# Shaping a nanobody against a bacterial ankyrin repeat protein

The target is an ankyrin repeat-containing protein from bacteria. The site is a largely helical surface near the start of its chain, mixing nonpolar, polar and charged side chains.

Target sequence: MSALHNLVEQAYEQAKHGKWDPLLSEWSEWPQIARRCCHYQKASSGWTFLHQAAYFGHEAACRALIRAGASLDSMTGKEQTAADIARDQGHSRLAELLRRAAQVSKVHWVSPNDPDLLPSSSAWSEATERRAQEAMLVAYAGGVVRIAKGARYFADSFERTLVGWHGTYDPPCGMDGESALPTA

Starting nanobody (VHH) sequence: QVQLQESGGGSVQAGGSLTLSCAASGYTESIIIMGWFRQAPGKENEGVAAILVDTGYKTYADSVKGRFTISRDNAKDTVYLRMNSLKPEDTAIYYCASRTVDSGPSGRFAYWGQGTQVTVSS

Modelled complex:
């Protein structure tokens, strides 16, 4: 096993014990560590970091994990999603947030298992304009959407990259070419 | 346990270039991140650049982005800091540091070199 994989296992034990602040600080500085963590699934229980964050009612951790590419549809060995865990623990607002985040997870808009790929989203009604600080590789429809450094792209309210049905990352237009996004 | 040895420091005029090296030895398979920090007289230690060894992912301080490049020779457990377009404010002692799996997920750099002086004259 690599040293990075061992670090992810140690991070999971910290998450399981509710020690979220050091993890979030590290993930902010090292997004590649966050991307590894969000894809980790404990073999014995089926729990992920997102399930742990949901159990503790930790919205900031949930958002960090979703942004890093965590799957909203992953199930524990007891067939529970993170939203189910949050609900069962009485975290009703967080459960609703997780259900809303999951509504954009479909066959084409995915949270990939590959930590080198960024998650995609179809929630254009929540679009916020961004500029790519580096080349981006976004998972979509079993392939990769490539966004060049400096290019304009859009992110949803969970910081996932918005991609249209044809793999475009420009905002959708009506049949007449008018943008579907709210005007400034 | 990990030992780190820097080399390549020295004096250069503004606009010049230097390349620092950091050789790691000991239990190098435990290393997660190798990085460069610097400390100017009377200032706090600041991160300059770091590389996540398993993936090659790199990060830089805003003050050096575009001028400094971190790289790694996997076969030699050696990290380099190529410093171009040097400015007098880059004058500092530069330290190589490593985070290992033994340091835990808190982000602490547990192993440090002795430092190498970089002096940029105007």
């Amino acid at each position: 096993m690599s040293a990075l994989h061992n670090l992810v296992e140690q991070a999971y034990e910290q998450a399981k014990h509710g020690k979220w602040d050091p993890l979030l600080s590290e993930w902010s500085e090292w997004p590649q560590i966050a991307r590894r963590c969000c894809h980790y699934q404990k073999a014995s229980s089926g729990w992920t970091f997102l399930h742990q964050a949901a159990y503790f009612g930790h919205e900031a951790a949930c958002r960090a994990l979703i942004r890093a590419g965590a799957s909203l549809d992953s199930m524990t060995g007891k067939e529970q999603t993170a939203a189910d865990i949050a609900r069962d623990q009485g975290h009703s607002r967080l459960a609703e947030l997780l259900r809303r985040a999951a509504q954009v997870s479909k066959v084409h808009w995915v949270s990939p298992n590959d930590p080198d790929l960024l998650p995609s989203s179809s929630a254009w009604s929540e679009a916020t304009e961004r500029r790519a600080q580096e080349a981006m590789l976004v998972a979509y429809a079993g392939g990769v959407v490539r966004i060049a450094k400096g290019a304009r792209y859009f992110a949803d309210s969970f910081e996932r990259t918005l991609v249209g049905w044809h793999g475009t990352y420009d905002p959708p237009c009506g049949m007449d070419g008018e943008s579907a996004l709210p005007t400034a | 346990q990990v030992q780190l040895q820097e080399s390549g420091g020295g004096s250069v005029q503004a606009g010049g270039s230097l390349t620092l090296s950091c050789a790691a030895s000991g239990y190098t398979e435990s290393i997660i991140i190798m990085g460069w920090f610097r400390q100017a007289p009377g200032k706090e230690n600041e991160g300059v650049a770091a590389i996540l060894v398993d993936t090659g992912y790199k990060t830089y301080a805003d003050s050096v982005k575009g001028r400094f490049t971190i790289s790694r020779d996997n076969a030699k457990d050696t990290v380099y800091l190529r410093m171009n377009s040097l400015k007098p404010e880059d004058t500092a002692i530069y330290y190589c540091a490593s985070r290992t799996v033994d340091s835990g997920p808190s982000g602490r750099f547990a192993y440090w070199g002795q430092g190498t002086q970089v002096t940029v004259s105007s």

Residues are numbered sequentially along each chain, not by an antibody scheme, and CDR1 to CDR3 are the binder's recognition loops. Every structure and outcome here is computed rather than measured, with effects judged by comparing predicted interfaces. Each design is made from the best so far, called the baseline, and compared with it.

## p.Ile31Trp/p.Ile33Val

In the binder's CDR1, Ile31 grazes target Ala3, and Ile33 rests against target Trp30. Should p.Ile31Trp/p.Ile33Val bind worse than the baseline?

Yes, it is predicted to bind far worse, and it has no reliable pose. Added bulk at 31 or reduced packing at 33 could be responsible.

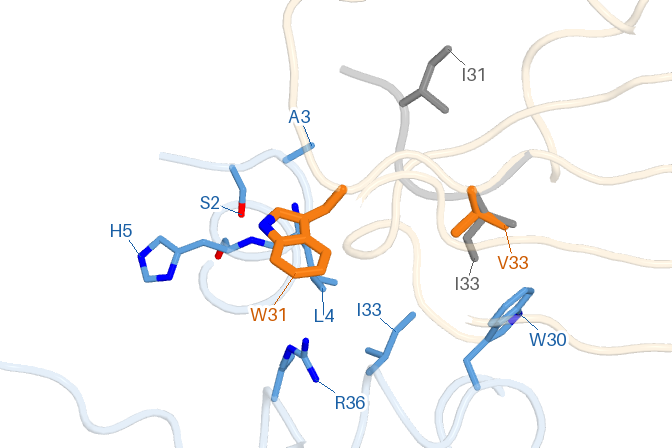
The p.Ile31Trp/p.Ile33Val changes are laid onto the baseline pose near target Ala3 and Trp30, with old side chains gray, new ones orange and target residues blue. The close-ups each come from a single predicted structure, whose polar contacts are dashed; the discussion ignores those that don't recur across predictions.

## p.Ile31Val/p.Leu52Trp

Binder Ile31 only brushes the target, whereas Leu52 in CDR2 nestles among target Leu4, Trp30, Gln32 and Ile33. What does p.Ile31Val/p.Leu52Trp do to binding?

Predicted binding becomes much weaker, with no convincing placement. Tryptophan may overfill leucine's space, though the other change could also contribute.

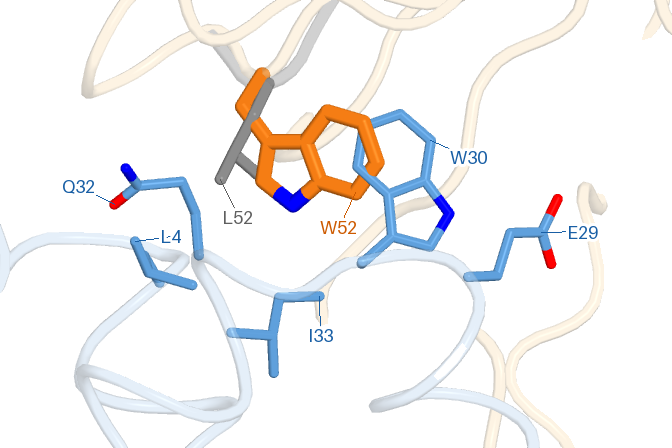
The p.Leu52Trp change is overlaid on the baseline pose beside target Leu4, Trp30, Gln32 and Ile33.

## p.Leu52Val

Here p.Leu52Val alone shortens the binder side chain that meets target Leu4, Trp30, Gln32 and Ile33. Does it bring stronger binding?

No, modelled binding weakens sharply, and the pose becomes uncertain. Valine probably lacks the reach and shape to fill this mostly nonpolar patch.

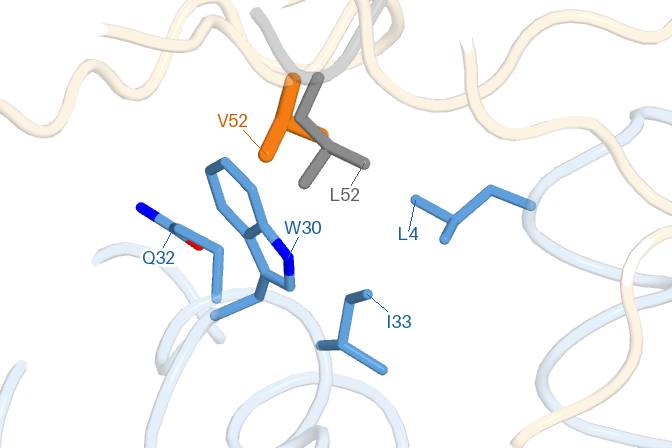
The p.Leu52Val change appears with target Leu4, Trp30, Gln32 and Ile33.

## p.Ile31Leu

With p.Ile31Leu, a branch moves within a binder side chain that scarcely reaches target Ala3. Should we expect worse binding?

Yes, the prediction is far worse, with no dependable pose. So faint a contact does not explain the loss. Perhaps isoleucine supports the shape of CDR1, which would also fit the tryptophan and valine designs.

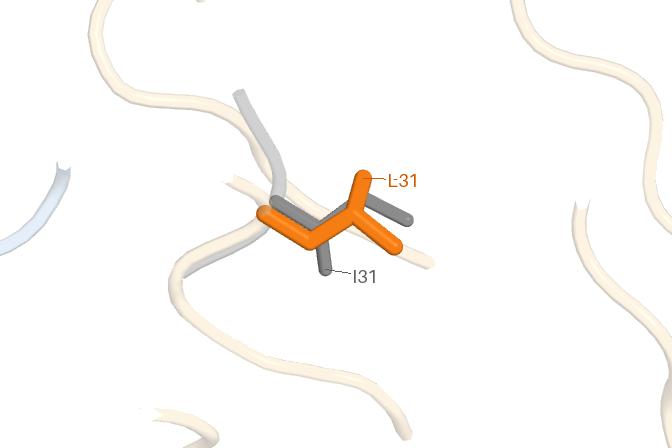
The p.Ile31Leu change is laid onto the baseline pose, with no target residue near enough to draw.

## p.Gly104Pro

Binder Gly104, in CDR3, lightly touches target Leu7 and Gln10. What follows from p.Gly104Pro?

Computed binding becomes weaker, and the binder cannot be placed with confidence. Proline's ring may forbid a backbone shape that glycine allows.

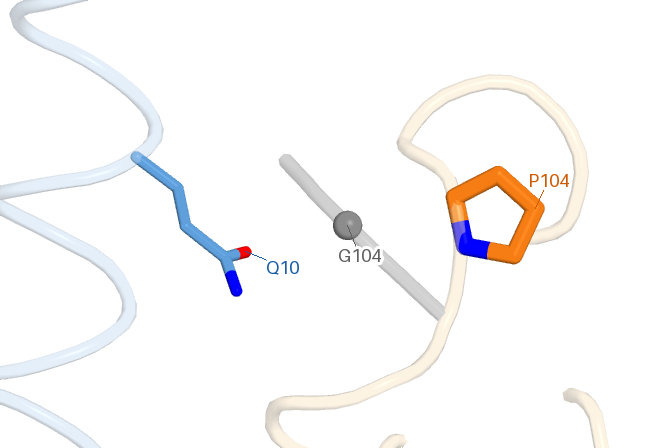
The p.Gly104Pro change is overlaid on the baseline pose near target Gln10.

## p.Tyr57Phe/p.Pro105Glu

Binder Tyr57, in CDR2, lies against target Trp30, Pro31 and Gln32, while Pro105 in CDR3 meets target Leu7, Ala11, Gln14 and Leu23. Does p.Tyr57Phe/p.Pro105Glu strengthen binding?

No, predicted binding falls steeply, leaving no trustworthy pose. A charge on a largely nonpolar surface is a plausible cause, but we cannot separate it from the loss of tyrosine's hydroxyl.

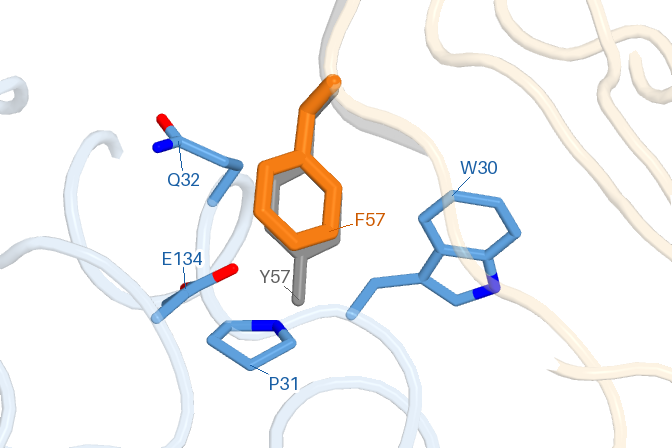
The p.Tyr57Phe change is set on the baseline pose beside target Trp30, Pro31 and Gln32.

## p.Ser30Lys/p.Ile33Arg

In CDR1, binder Ser30 skims target Ala3, and binder Ile33 leans on target Trp30. Would p.Ser30Lys/p.Ile33Arg bind worse than the baseline?

Yes, far worse in the prediction, and no clear pose emerges. Arginine may be too long and polar for isoleucine's place, although the lysine could share the blame.

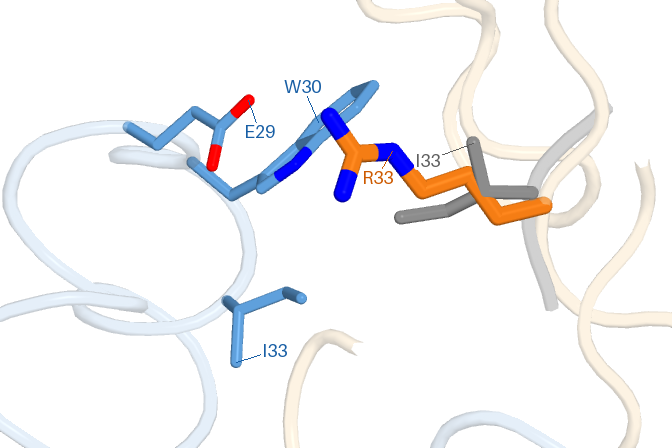
The p.Ile33Arg change is laid onto the baseline pose near target Glu29, Trp30 and Ile33.

## p.Asp54Glu/p.Ser106Val

Binder Asp54, in CDR2, hydrogen-bonds to target Ser2 and the backbone of target Leu4, and also packs against that leucine. Binder Ser106, in CDR3, has no consistent contact. What consequence does p.Asp54Glu/p.Ser106Val have?

Predicted binding becomes much stronger, and both changes enter the baseline. Glu54 keeps the bond to target Ser2 and the packing against Leu4 but loses the backbone bond, while Val106 finds no regular partner. Binder Thr55 now touches and hydrogen-bonds to target Gln32. The longer acid may let CDR2 settle differently, but neither change can take the credit alone.

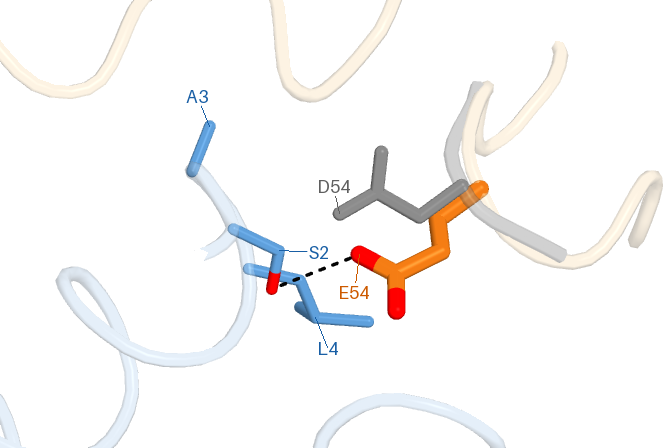
The p.Asp54Glu change appears with target Ser2, Ala3 and Leu4.

## p.Ile32Lys

Binder Ile32, in CDR1, sits against target Ala3 and Leu7. Does p.Ile32Lys improve on the new baseline?

No, binding is expected to weaken greatly, and the pose is unresolved. These nonpolar neighbours probably cannot compensate lysine's charge for the water it would lose.

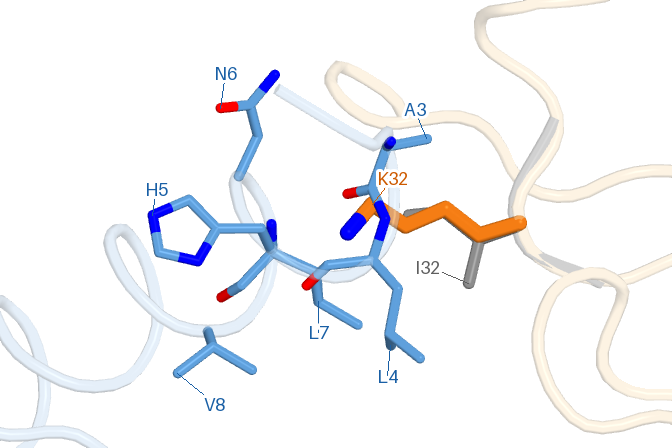
The p.Ile32Lys change is overlaid on the baseline pose near target Ala3, Leu4 and Leu7.

## p.Val101Gln

Binder Val101, in CDR3, contacts target Asn6 and makes a backbone hydrogen bond to target Gln10. Should p.Val101Gln bind worse?

Yes, it is predicted to bind worse. Gln101 keeps the backbone bond, touches target Ala3 and hydrogen-bonds to target Asn6. An extra hydrogen bond need not help: it may fail to repay the cost of immobilizing and dehydrating a flexible polar side chain.

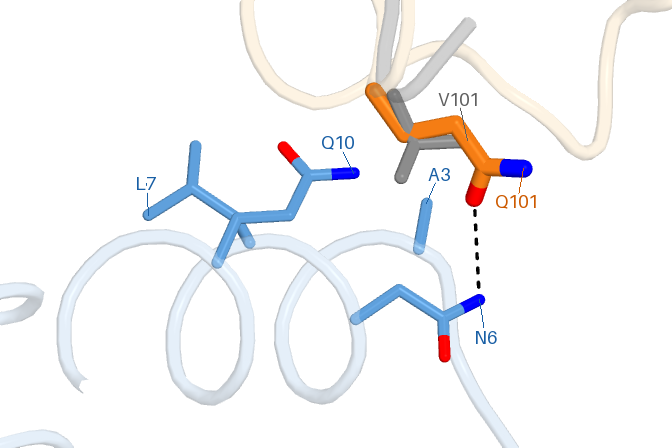
The p.Val101Gln change is shown among target Ala3, Asn6, Leu7 and Gln10.

## p.Glu54Lys/p.Thr55Ala

Binder Glu54 hydrogen-bonds to target Ser2 and rests on target Leu4, while binder Thr55 touches and bonds to target Gln32. How does p.Glu54Lys/p.Thr55Ala affect binding?

Modelled binding becomes far weaker, without a credible pose. Reversing the charge and removing the hydroxyl may disrupt both hydrogen bonds, though each change's share is unknown.

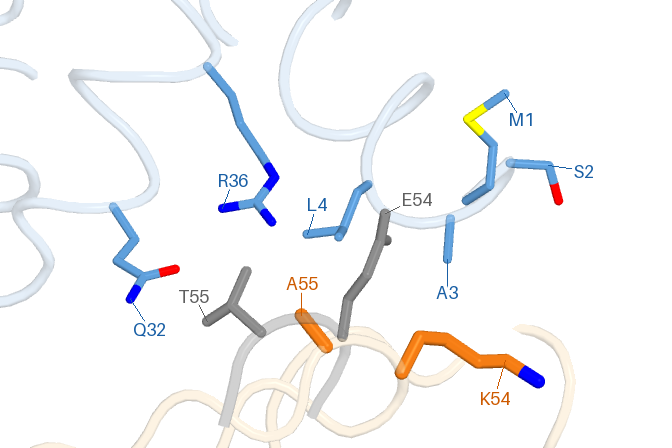
The p.Glu54Lys/p.Thr55Ala changes appear with target Ser2, Leu4, Gln32 and Arg36.

## p.Ile33Met/p.Leu52Ile

Binder Ile33 touches target Trp30, and binder Leu52 currently meets target Trp30, Gln32 and Ile33. Does p.Ile33Met/p.Leu52Ile give stronger binding?

No, computed binding weakens substantially. Binder Met33 reaches target Trp30 and Ile33, but binder Ile52 retains only Trp30. Both replacements are nonpolar, so shape probably matters at one or both positions.

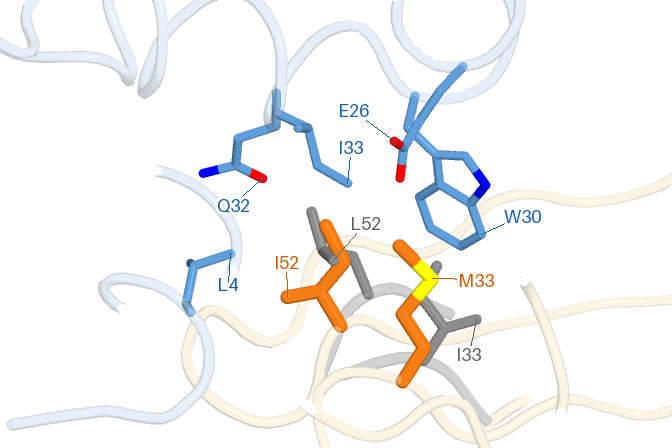
The p.Ile33Met/p.Leu52Ile changes are shown beside target Trp30, Gln32 and Ile33.

## p.Pro105Leu

In the present baseline, binder Pro105 no longer holds a steady contact with the target. Should p.Pro105Leu bind worse?

No, it is predicted to bind better, and it joins the baseline. Leu105 also lacks a consistent partner, so the contacts do not explain the gain. Leucine might relax the loop or suit the nearby nonpolar surface.

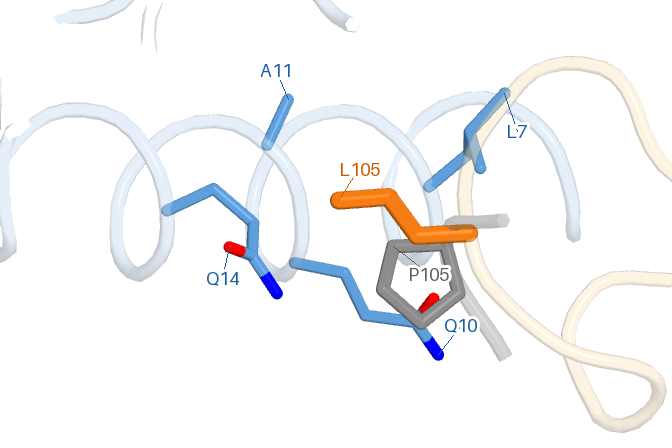
The p.Pro105Leu change appears with target Leu7, Gln10, Ala11 and Gln14.

## p.Glu29Gln

Binder Glu29, in CDR1, just grazes target Ala3. What happens when p.Glu29Gln removes its charge?

Predicted binding is essentially unchanged, so the baseline keeps Glu29. Gln29 makes the same faint contact, suggesting that this charge matters little. Binder Leu105 gains packing against target Leu7 and Leu23, without a net benefit.

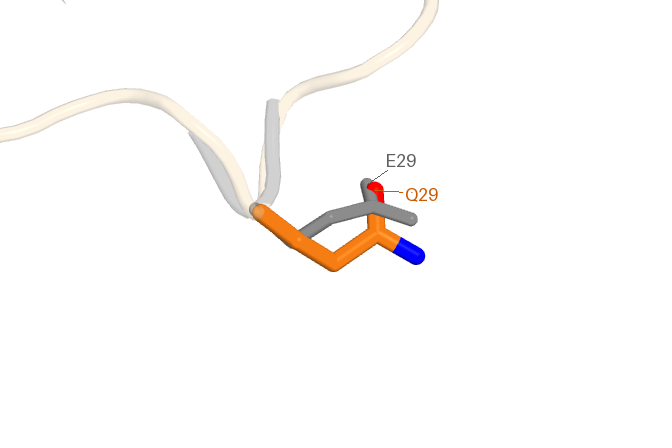
The p.Glu29Gln change is shown with no target residue close enough to draw.

## p.Leu105Arg

Binder Leu105 has no persistent target contact in the baseline. Does p.Leu105Arg bring stronger binding?

No, modelled binding weakens. Arg105 finds no steady partner either, although binder Val106 now touches target Leu23. The contacts leave the cause unclear, but charge may be unwelcome here, consistent with the earlier design carrying glutamate at 105.

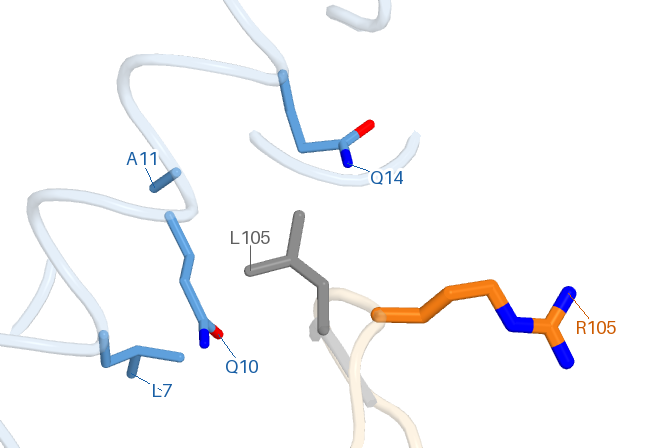
The p.Leu105Arg change appears with target Leu7, Gln10, Ala11 and Gln14.

## p.Ile32Thr/p.Leu52Asn

Binder Ile32 covers target Ala3 and Leu7, and binder Leu52 meets target Trp30, Gln32 and Ile33. Would p.Ile32Thr/p.Leu52Asn bind worse than the baseline?

Yes, the prediction is far worse, with no reliable placement. Putting polar groups at two packing positions probably sacrifices hydrophobic contact, though their effects cannot be separated.

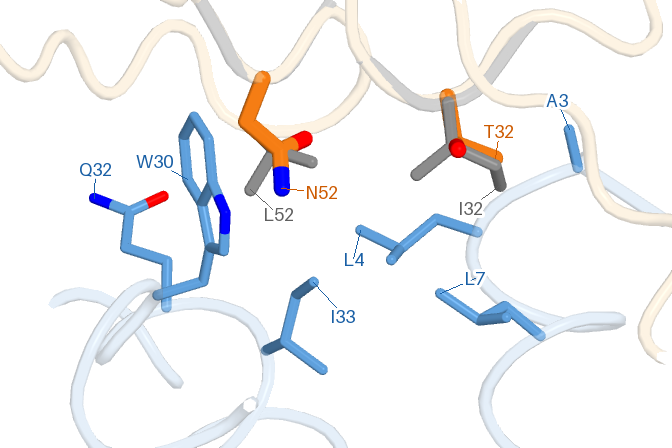
The p.Ile32Thr/p.Leu52Asn changes are laid onto the baseline pose near target Ala3, Leu7, Trp30 and Gln32.

## p.Ile32Leu

The p.Ile32Leu change alters the branching of the binder side chain resting on target Ala3 and Leu7. What does that do to binding?

Predicted binding becomes stronger, and the change is kept. Leu32 contacts target Leu4 and Leu7. Binder Leu105 gains packing against target Leu7, Leu23 and Glu26, while binder Leu52 loses target Ile33. Leucine seems to preserve the nonpolar character that lysine and threonine reduce, while seating the loops more favorably.

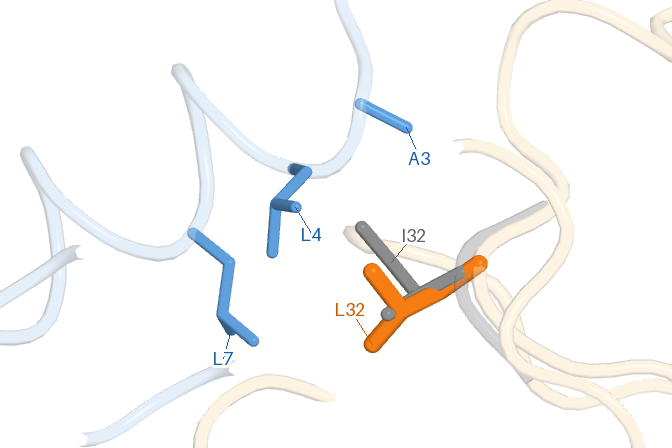
The p.Ile32Leu change appears with target Ala3, Leu4 and Leu7.

## What does this target want from a binder?

The best design carries p.Ile32Leu/p.Asp54Glu/p.Pro105Leu/p.Ser106Val. It is predicted to bind far better than the start, though confidence in its interface is only moderate.

Final sequence: QVQLQESGGGSVQAGGSLTLSCAASGYTESILIMGWFRQAPGKENEGVAAILVETGYKTYADSVKGRFTISRDNAKDTVYLRMNSLKPEDTAIYYCASRTVDSGLVGRFAYWGQGTQVTVSS

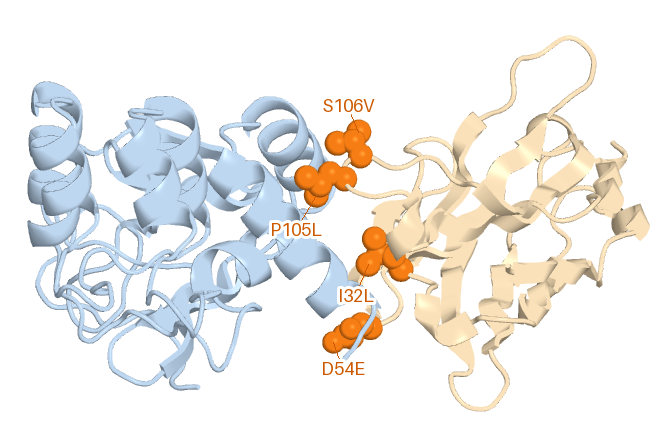
The whole final complex is shown with the target pale blue, the binder pale orange and side chains that differ from the start as orange spheres.

The predictions favor closely fitted, mostly nonpolar packing in two areas. Binder Ile33, Ala50, Leu52, Tyr57 and Thr59 surround target Trp30, with leucine the preferred shape among those tried at 52. Binder Leu32, Val101 and Leu105 gather around target Leu7, and Leu105 extends to target Ala11, Gln14, Pro22, Leu23 and Glu26. Binder Val106 adds packing against target Pro22 and Glu26.

Polar contacts complete the modelled interface. Binder Glu54, favored together with Val106, hydrogen-bonds to target Ser2, and binder Arg99 forms a salt bridge with target Glu26, although no alternative to that arginine is tested. Binder Val101 and Val106 make backbone hydrogen bonds to target Gln10 and Glu26, respectively.

Single changes argue against positive charge at binder positions 32 and 105, the shorter valine at 52, glutamine at 101 and proline at 104. Paired changes cast less certain doubt on bulky or polar residues at 52 and positive charge at 33 or 54. The predictions also favor keeping binder Ile31, however little of the target it touches.